Student: I have two sequences here, the target and the antibody Fv we start from. The target is a bacterial small ribosomal subunit protein, uS17: MSKIMSDTTNPEATPERNLRKSREGVVVSNKMNKTIVIAIVERIRHQKYEKFITRTKKLYAHDETNSAQIGDRVRVMETRPLSKLKRWRVIEILERAK
And the starting design, heavy chain (HC) then light chain (LC): VH: EVQLVESGGGLVQPGGSLRLSCAASGYTLTEQELHWVRQAPGKGLEWVGMIDPKDGYTRFNPNFKDRFTISADTSKNTAYLQMNSLRAEDTAVYYCATLGIITQALDYWGQGTLVTVSS VL: DIQMTQSPSSLSASVGDRVTITCKSSQSIINSETGIDYLAWYQQKPGKAPKLLIYWADILQSGVPSRFSGSGSGTDFTLTISSLQPEDFATYYCQQKNDFSMTFGQGTKVEIK

The predicted pose of the binder on its target:
């Protein structure tokens, strides 16, 4: 096997080159079938006060197995629209609610 | 657990001053905004104002016309409501409460302290 | 400033009844950046501090029984108790928040019987 500068590990396993958007947040509702609501907490600069404030947003995400529980920290990935509001899916439960 | 304990209420004459304390435990005061809400006897809830203890930024209900100030001592994990030029209509139970980061609502409240302004 | 008007001011109902309380804002309270109505509902029993029930108009606070629900958007909001229990005797307040202030409704007293 020749030595190539870019050491190819497995050409058949070429990873997805277009990164989908991902977000992390906390589950605030799981009462809908296969749908969770998550809170995304961000620090932003408030334009009028010239200070950082906390801004809290929501996303609707698909949870195929209904496995996410209120208070869980999850990672979601952008997906094709599954409904009018649901454009994300759960890919990982990062931390269970305490 | 998060706990807020108000103190410093009592009877005061019109024109007098009073300082209320809100002692926080179970969290660090700089983590969340701290709000004051009052309730006159038999009446509804009225927002008084808030402090962001991280930088000392405050906002007030304009109905109080600079008679009240809010401060925090982060070394004591305590916020304060200073009330000056008190009037009979300031008679109320005064609550402190935290603004929940996720909820953006008042999720933890103290028990309240009664202020009575009477001649 | 934003005014919040509740109705009714009081009501009387039996255990097991469905109870509906409305709250109207003088102008839309949707945050234009997030699309969220920062509208909360509180329960207050005599001699006690208020307790948060609902936030974001329709999200149930942790530890609150599922018979409580919220709905609405913009200017018109509703708190519903699906099957009234004896412990639900209380006064209920709606409250809006924007970046500058908070405003409470005047309250709705719910009496059992």
């Amino acid at each position: 096997m020749s030595k190539i500068m870019s050491d190819t590990t497995n050409p058949e396993a070429t990873p997805e080159r277009n990164l989908r958007k991902s977000r992390e947040g906390v589950v605030v509702s799981n009462k809908m079938n296969k749908t969770i609501v998550i809170a995304i907490v961000e620090r932003i600069r408030h334009q009028k006060y010239e200070k950082f404030i906390t801004r809290t947003k929501k996303l609707y995400a698909h949870d195929e197995t209904n496995s996410a529980q209120i208070g869980d920290r999850v990672r979601v990935m952008e997906t094709r629209p599954l409904s009018k509001l649901k454009r994300w899916r759960v890919i990982e439960i990062l931390e269970r609610a305490k | 657990e998060v706990q807020l304990v108000e103190s410093g209420g009592g009877l005061v004459q019109p024109g007098g001053s009073l300082r209320l304390s809100c002692a926080a435990s179970g969290y660090t005061l700089t983590e969340q905004e701290l709000h004051w809400v009052r309730q006159a006897p038999g009446k509804g809830l009225e927002w008084v104002g808030m402090i962001d203890p991280k930088d000392g930024y405050t906002r007030f209900n304009p109905n109080f016309k600079d008679r009240f100030t809010i401060s925090a001592d982060t070394s004591k994990n305590t916020a304060y409501l200073q009330m000056n030029s008190l009037r009979a209509e300031d008679t109320a139970v005064y609550y402190c409460a935290t603004l929940g980061i996720i909820t953006q609502a008042l999720d933890y409240w103290g028990q309240g302290t009664l202020v009575t302004v009477s001649s | 400033d934003i005014q919040m008007t509740q109705s009714p001011s009081s009501l009387s109902a039996s255990v097991g009844d469905r109870v509906t309380i409305t709250c109207k804002s003088s102008q839309s309270i949707i945050n234009s950046e997030t699309g969220i109505d920062y509208l909360a509902w509180y329960q207050q029993k005599p001699g006690k501090a208020p307790k948060l029930l609902i936030y974001w108009a329709d999200i149930l606070q942790s530890g609150v029984p599922s018979r409580f629900s919220g709905s609405g958007s913009g200017t018109d909001f509703t708190l519903t108790i699906s099957s009234l229990q004896p412990e639900d005797f209380a006064t209920y307040y709606c409250q809006q928040k924007n970046d500058f202030s908070m405003t409470f409704g005047q309250g709705t007293k719910v009496e059992i019987k």
Where does the antibody sit?

Tutor: Mostly on the target's strands. One part is greasy: V26, V28, A39 and V41, faced by HC I101 and I102 and by LC W56 and I59. Around it lies a basic rim, K51, R55, K57 and K58, where HC D52 and D55 and LC E33 bring negative charge. Target Y49, in a loop, meets HC Y57 and R59 and LC F100. Binder numbers simply run along each chain. Nothing here was measured in a lab: the structures are predicted, and each effect is called from the predicting model's own interface score.

Student: Start with HC D55F, in CDR-H2. What happens when that aspartate becomes phenylalanine?

Tutor: It is expected to hurt, so the starting design stays the best. D55 forms a salt bridge with target K51; F55 makes no lasting contact, and the neighbouring HC D52 loses its own salt bridge to K51. The likely reason is charge: phenylalanine has none to offer a lysine.

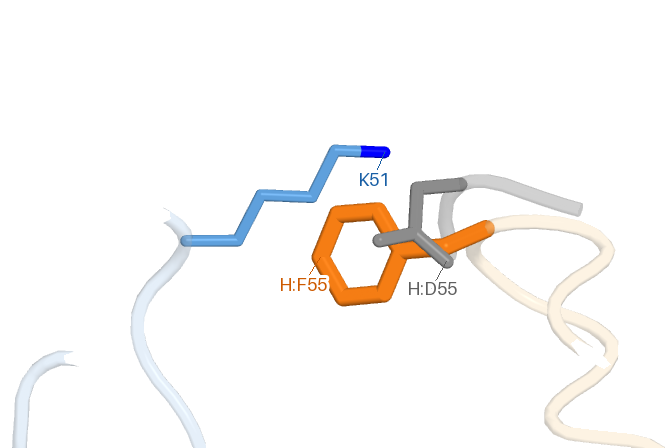
HC D55F beside target K51, with the old side chain in gray, the new one in orange and the target in blue. Throughout, dashed lines are the polar contacts of just the one model drawn; the text follows the consensus of the predictions, so the two can differ.

Student: Next, HC I102F, in CDR-H3. That residue faces the greasy patch.

Tutor: Computed binding goes down sharply, and the mutation is dropped. I102 rests against target V26 and A39. The model can't place the F102 mutant with confidence, so its contacts can't be read. Perhaps the larger ring suits this spot poorly, but that is only an inference from size.

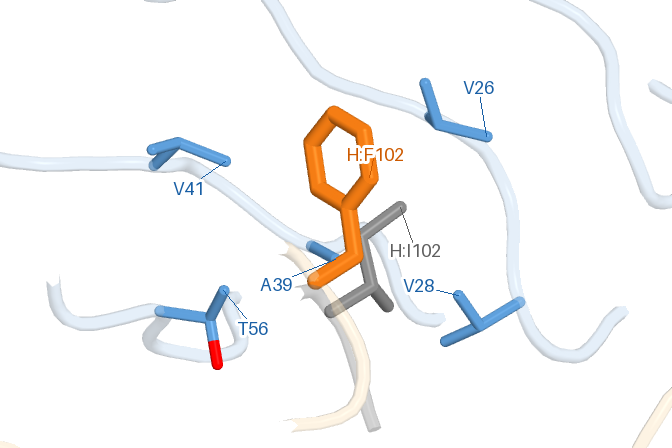
HC I102F near target V26, V28, A39, V41 and T56.

Student: Now a double mutant: HC Y57H in CDR-H2 plus LC T34I in CDR-L1.

Tutor: The pair is expected to reduce affinity, so it isn't kept. H57 still touches target Y49 and K51, as Y57 did. I34 keeps K57 but loses the contact T34 had with R55. A greasy side chain may be a poor partner for that charged arginine, though the pair can't tell us which mutation does the harm.

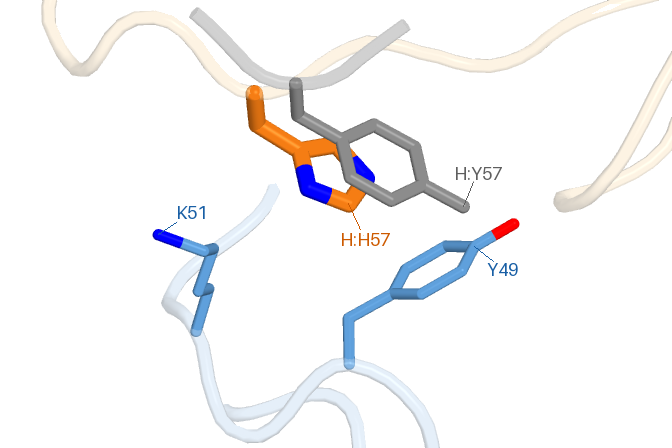
HC Y57H beside target Y49 and K51.

Student: What about LC I36V, also in CDR-L1? It only trims the side chain a little.

Tutor: It is expected to help, and it becomes the best design so far. The contacts don't explain why: I36 touches target K57 and K58, while V36 keeps only K58, and LC D99 and F100 each lose a contact elsewhere. What we do know is that the mutation was made alone, so the predicted gain belongs to it.

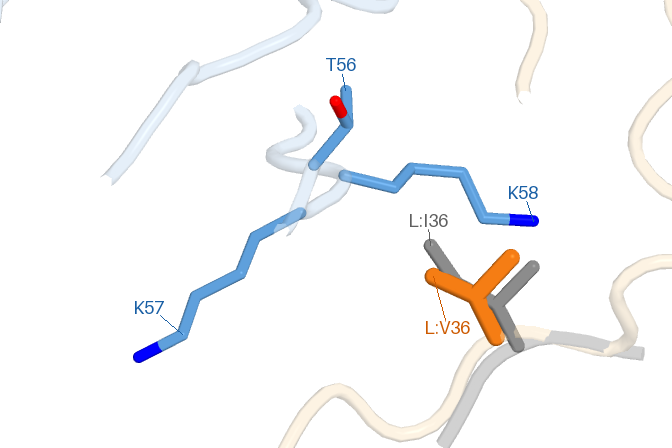
LC I36V near target T56, K57 and K58.

Student: Then LC E33D, one acid for another, in CDR-L1.

Tutor: Computed binding hardly moves, so the best design so far keeps E33. Both side chains form a salt bridge with target R55, and D33 also lies against it. The retained negative charge probably accounts for the tie.

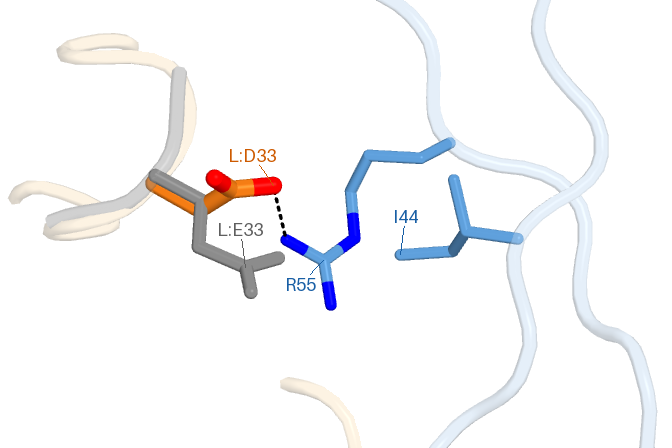
LC E33D near target I44 and R55.

Student: HC D52N next. It sits in CDR-H2, close to D55, and the size barely changes.

Tutor: This mutant is expected to hurt, and D52 stays. The aspartate both touches target K51 and forms a salt bridge with it; N52 has no stable contact. Asparagine is nearly the same size but neutral, so the lost charge is the likely cause. A new salt bridge between LC D58 and target K58 doesn't make up for it.

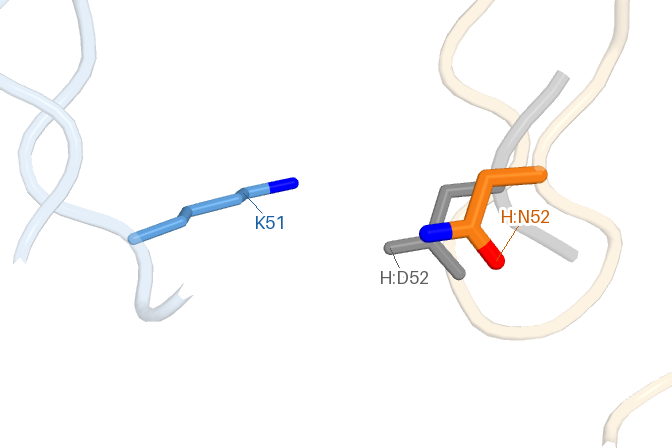
HC D52N beside target K51.

Student: Another pair: HC Y57F in CDR-H2 with LC N98D in CDR-L3.

Tutor: Together they are expected to enhance affinity, and both are carried forward. F57 keeps the contacts of Y57 with target Y49 and K51, so the ring seems to matter more there than the hydroxyl. LC 98 touches nothing before or after. Nearby, HC R59 now meets Y49 and LC D99 regains H46. Neither mutation can claim the gain alone.

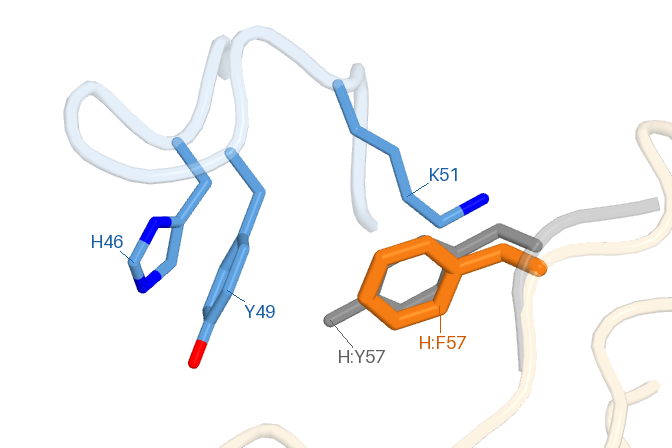
HC Y57F near target H46, Y49 and K51.

Student: Now three at once: HC E33D in CDR-H1, with LC I30Y and LC N31D in CDR-L1.

Tutor: Computed binding goes up, and all three join the best design so far. Yet none of the new side chains has a lasting target contact; N31 had only a marginal one with R55. The one listed gain is a backbone-to-backbone hydrogen bond between LC T34 and target K58. That leaves the improvement largely unexplained, and its source among the three unknown.

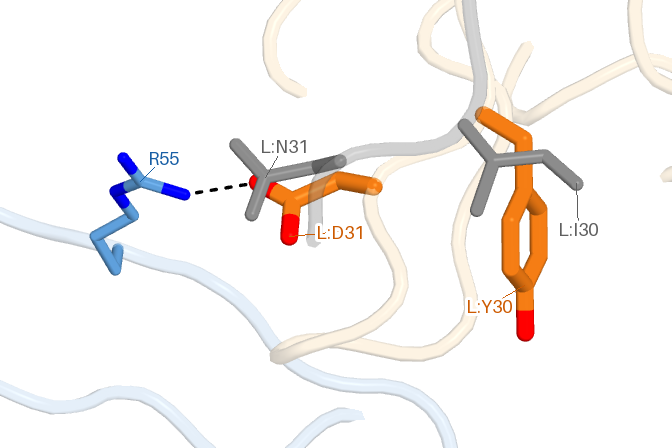
LC I30Y and N31D near target R55.

Student: LC D31W plus LC W56V, then. That puts a tryptophan in CDR-L1 and removes one from CDR-L2.

Tutor: The double mutant is expected to hurt, and neither mutation is kept. W31 does gain contact with target R55. But V56 reaches only K58, where W56 also covers A39 and T56, and LC T34 loses its backbone bond to K58. The smaller valine probably covers less of the surface, though D31W may share the blame.

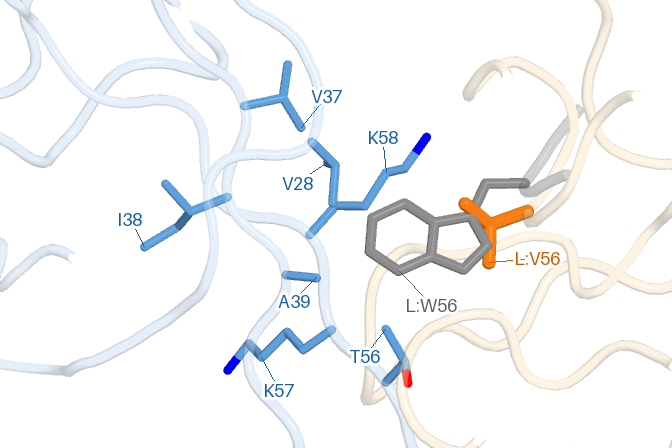
LC W56V near target V28, V37, I38, A39, T56, K57 and K58.

Student: HC D52N comes back, now with LC D98S and LC F100N, both in CDR-L3.

Tutor: Computed binding goes down, so all three are left out. N52 again loses target K51. F100 lies against H46, Y49 and I53, and N100 touches none of them, plausibly because a small polar side chain can't replace an aromatic ring. Position 98 has no contact either way. D52N was also unfavorable alone, but the shares here can't be separated.

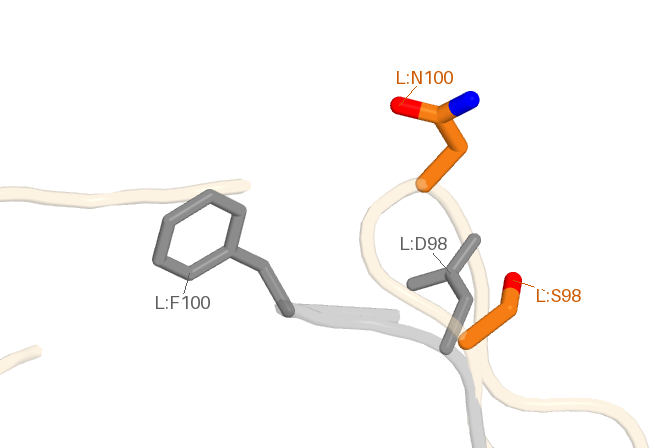
LC D98S and F100N, with the old binder laid onto the new pose and no target residue close enough to be drawn.

Student: HC R59H, in CDR-H2. Does target Y49 need that arginine?

Tutor: Apparently not much: the mutation is expected to make almost no difference, and R59 stays. The arginine has a hydrogen bond and close contact with Y49, while H59 only grazes it. This contact seems to carry little weight in the prediction.

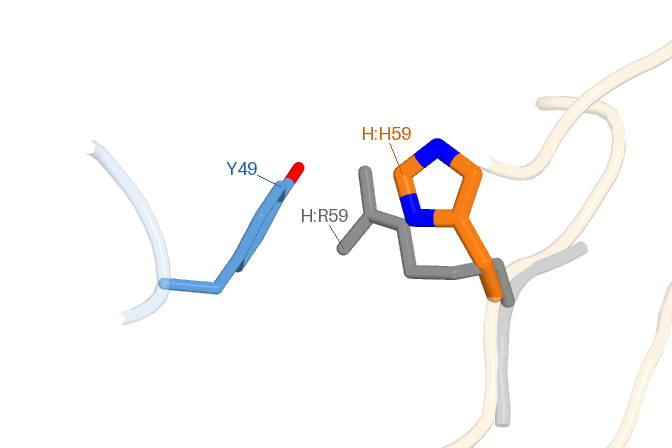
HC R59H beside target Y49.

Student: LC D99Q, in CDR-L3, swaps a charge for a neutral amide.

Tutor: Computed binding stays about level, and D99 is retained. D99 hydrogen-bonds to target H46 and touches H46 and I53; Q99 keeps only I53. So the H46 contact looks dispensable to the model.

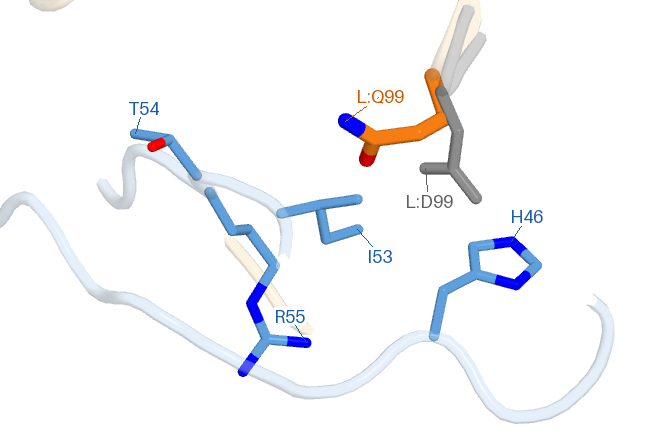
LC D99Q near target H46, I53, T54 and R55.

Student: HC D55K in CDR-H2, together with LC Y38D in CDR-L1?

Tutor: The pair is expected to reduce affinity and goes no further. K55 loses the salt bridge to target K51, as expected when two positive charges face each other. D38 loses the hydrogen bond that Y38's side chain makes to the backbone of T56. Either loss could matter; the pair doesn't say which matters more.

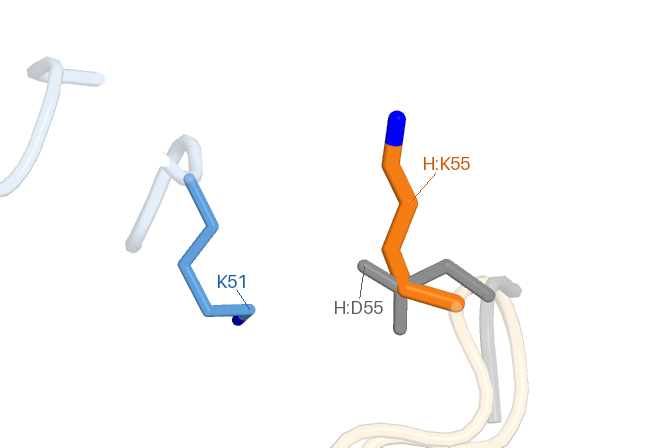
HC D55K beside target K51.

Student: HC I102F again, now with LC G35Q in CDR-L1 and LC F100M in CDR-L3.

Tutor: This one is expected to hurt too, and the best design so far is unchanged. F102 is now placed, touching target V26 and V41 but not A39. Q35 gains a hydrogen bond to the backbone of K58, and M100 trades H46 for K51. New contacts clearly don't guarantee a better prediction. I102F also did badly alone, but its share here is unknown.

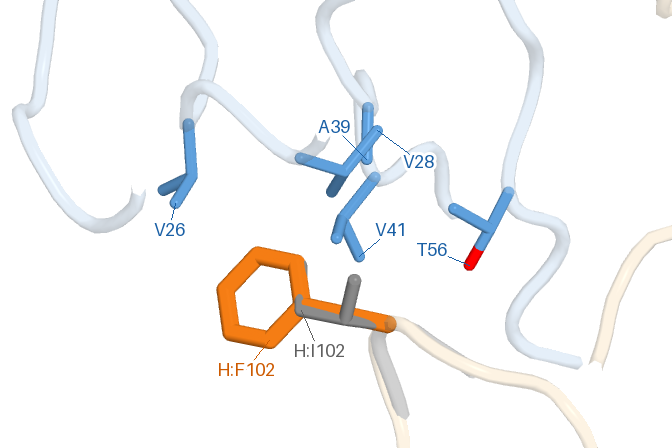
HC I102F near target V26, V28, A39, V41 and T56.

Student: And LC T34E, in CDR-L1? With R55 and K57 so close, an acid sounds natural.

Tutor: Even so, it is expected to hurt, and T34 stays. E34 still touches target R55 and keeps the backbone bond to K58, but it loses K57 and comes near E42, another negative charge. That repulsion may outweigh any attraction to the basic residues.

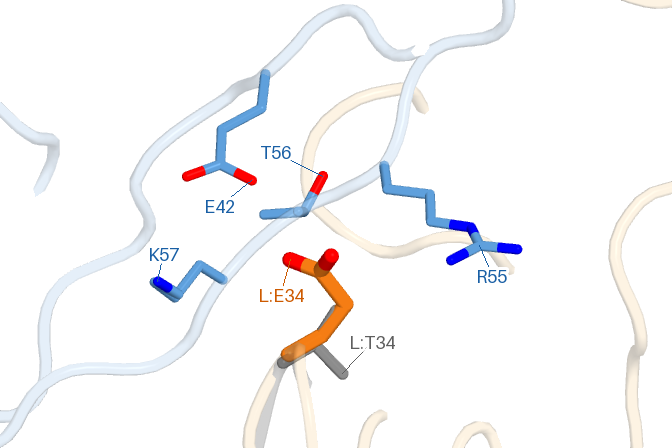
LC T34E near target E42, R55, T56 and K57.

Student: So which design comes out on top?

Tutor: The one carrying HC E33D and Y57F with LC I30Y, N31D, I36V and N98D. Its computed binding is far above the start's, and its predicted interface is confident: VH: EVQLVESGGGLVQPGGSLRLSCAASGYTLTEQDLHWVRQAPGKGLEWVGMIDPKDGFTRFNPNFKDRFTISADTSKNTAYLQMNSLRAEDTAVYYCATLGIITQALDYWGQGTLVTVSS VL: DIQMTQSPSSLSASVGDRVTITCKSSQSIYDSETGVDYLAWYQQKPGKAPKLLIYWADILQSGVPSRFSGSGSGTDFTLTISSLQPEDFATYYCQQKDDFSMTFGQGTKVEIK

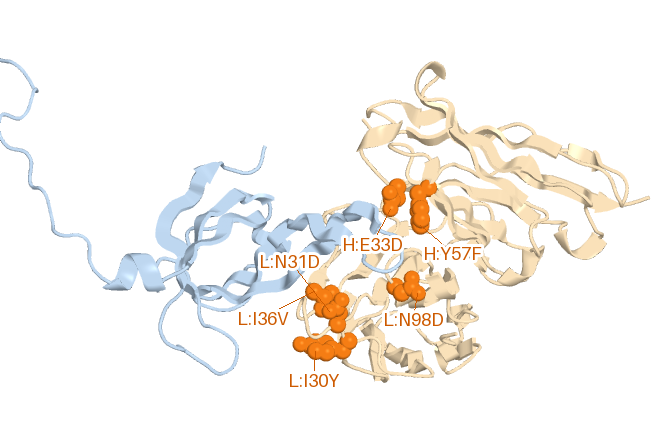
The whole final complex, target in pale blue and binder in pale orange, with the side chains that differ from the start as orange spheres.

Student: What does this target want from a binder, then?

Tutor: The predictions favor these choices:

Keep aspartate at HC 52 and 55, facing target K51. Losing the charge at either one alone is predicted to hurt.

Keep isoleucine at HC 102, against V26 and A39; phenylalanine fares badly alone and in company. On the light chain, valine is favored over isoleucine at 36.

Keep an aromatic ring at HC 57, by Y49 and K51. Phenylalanine did well there and histidine poorly, but each came with a partner. LC F100 and W56 also look worth keeping as large aromatics, and LC Y38 for its hydrogen bond, with the same doubt.

Avoid glutamate at LC 34, near E42. At LC 33 either acid serves. HC R59 and LC D99 tolerate the swaps tried, so they are freer places to vary.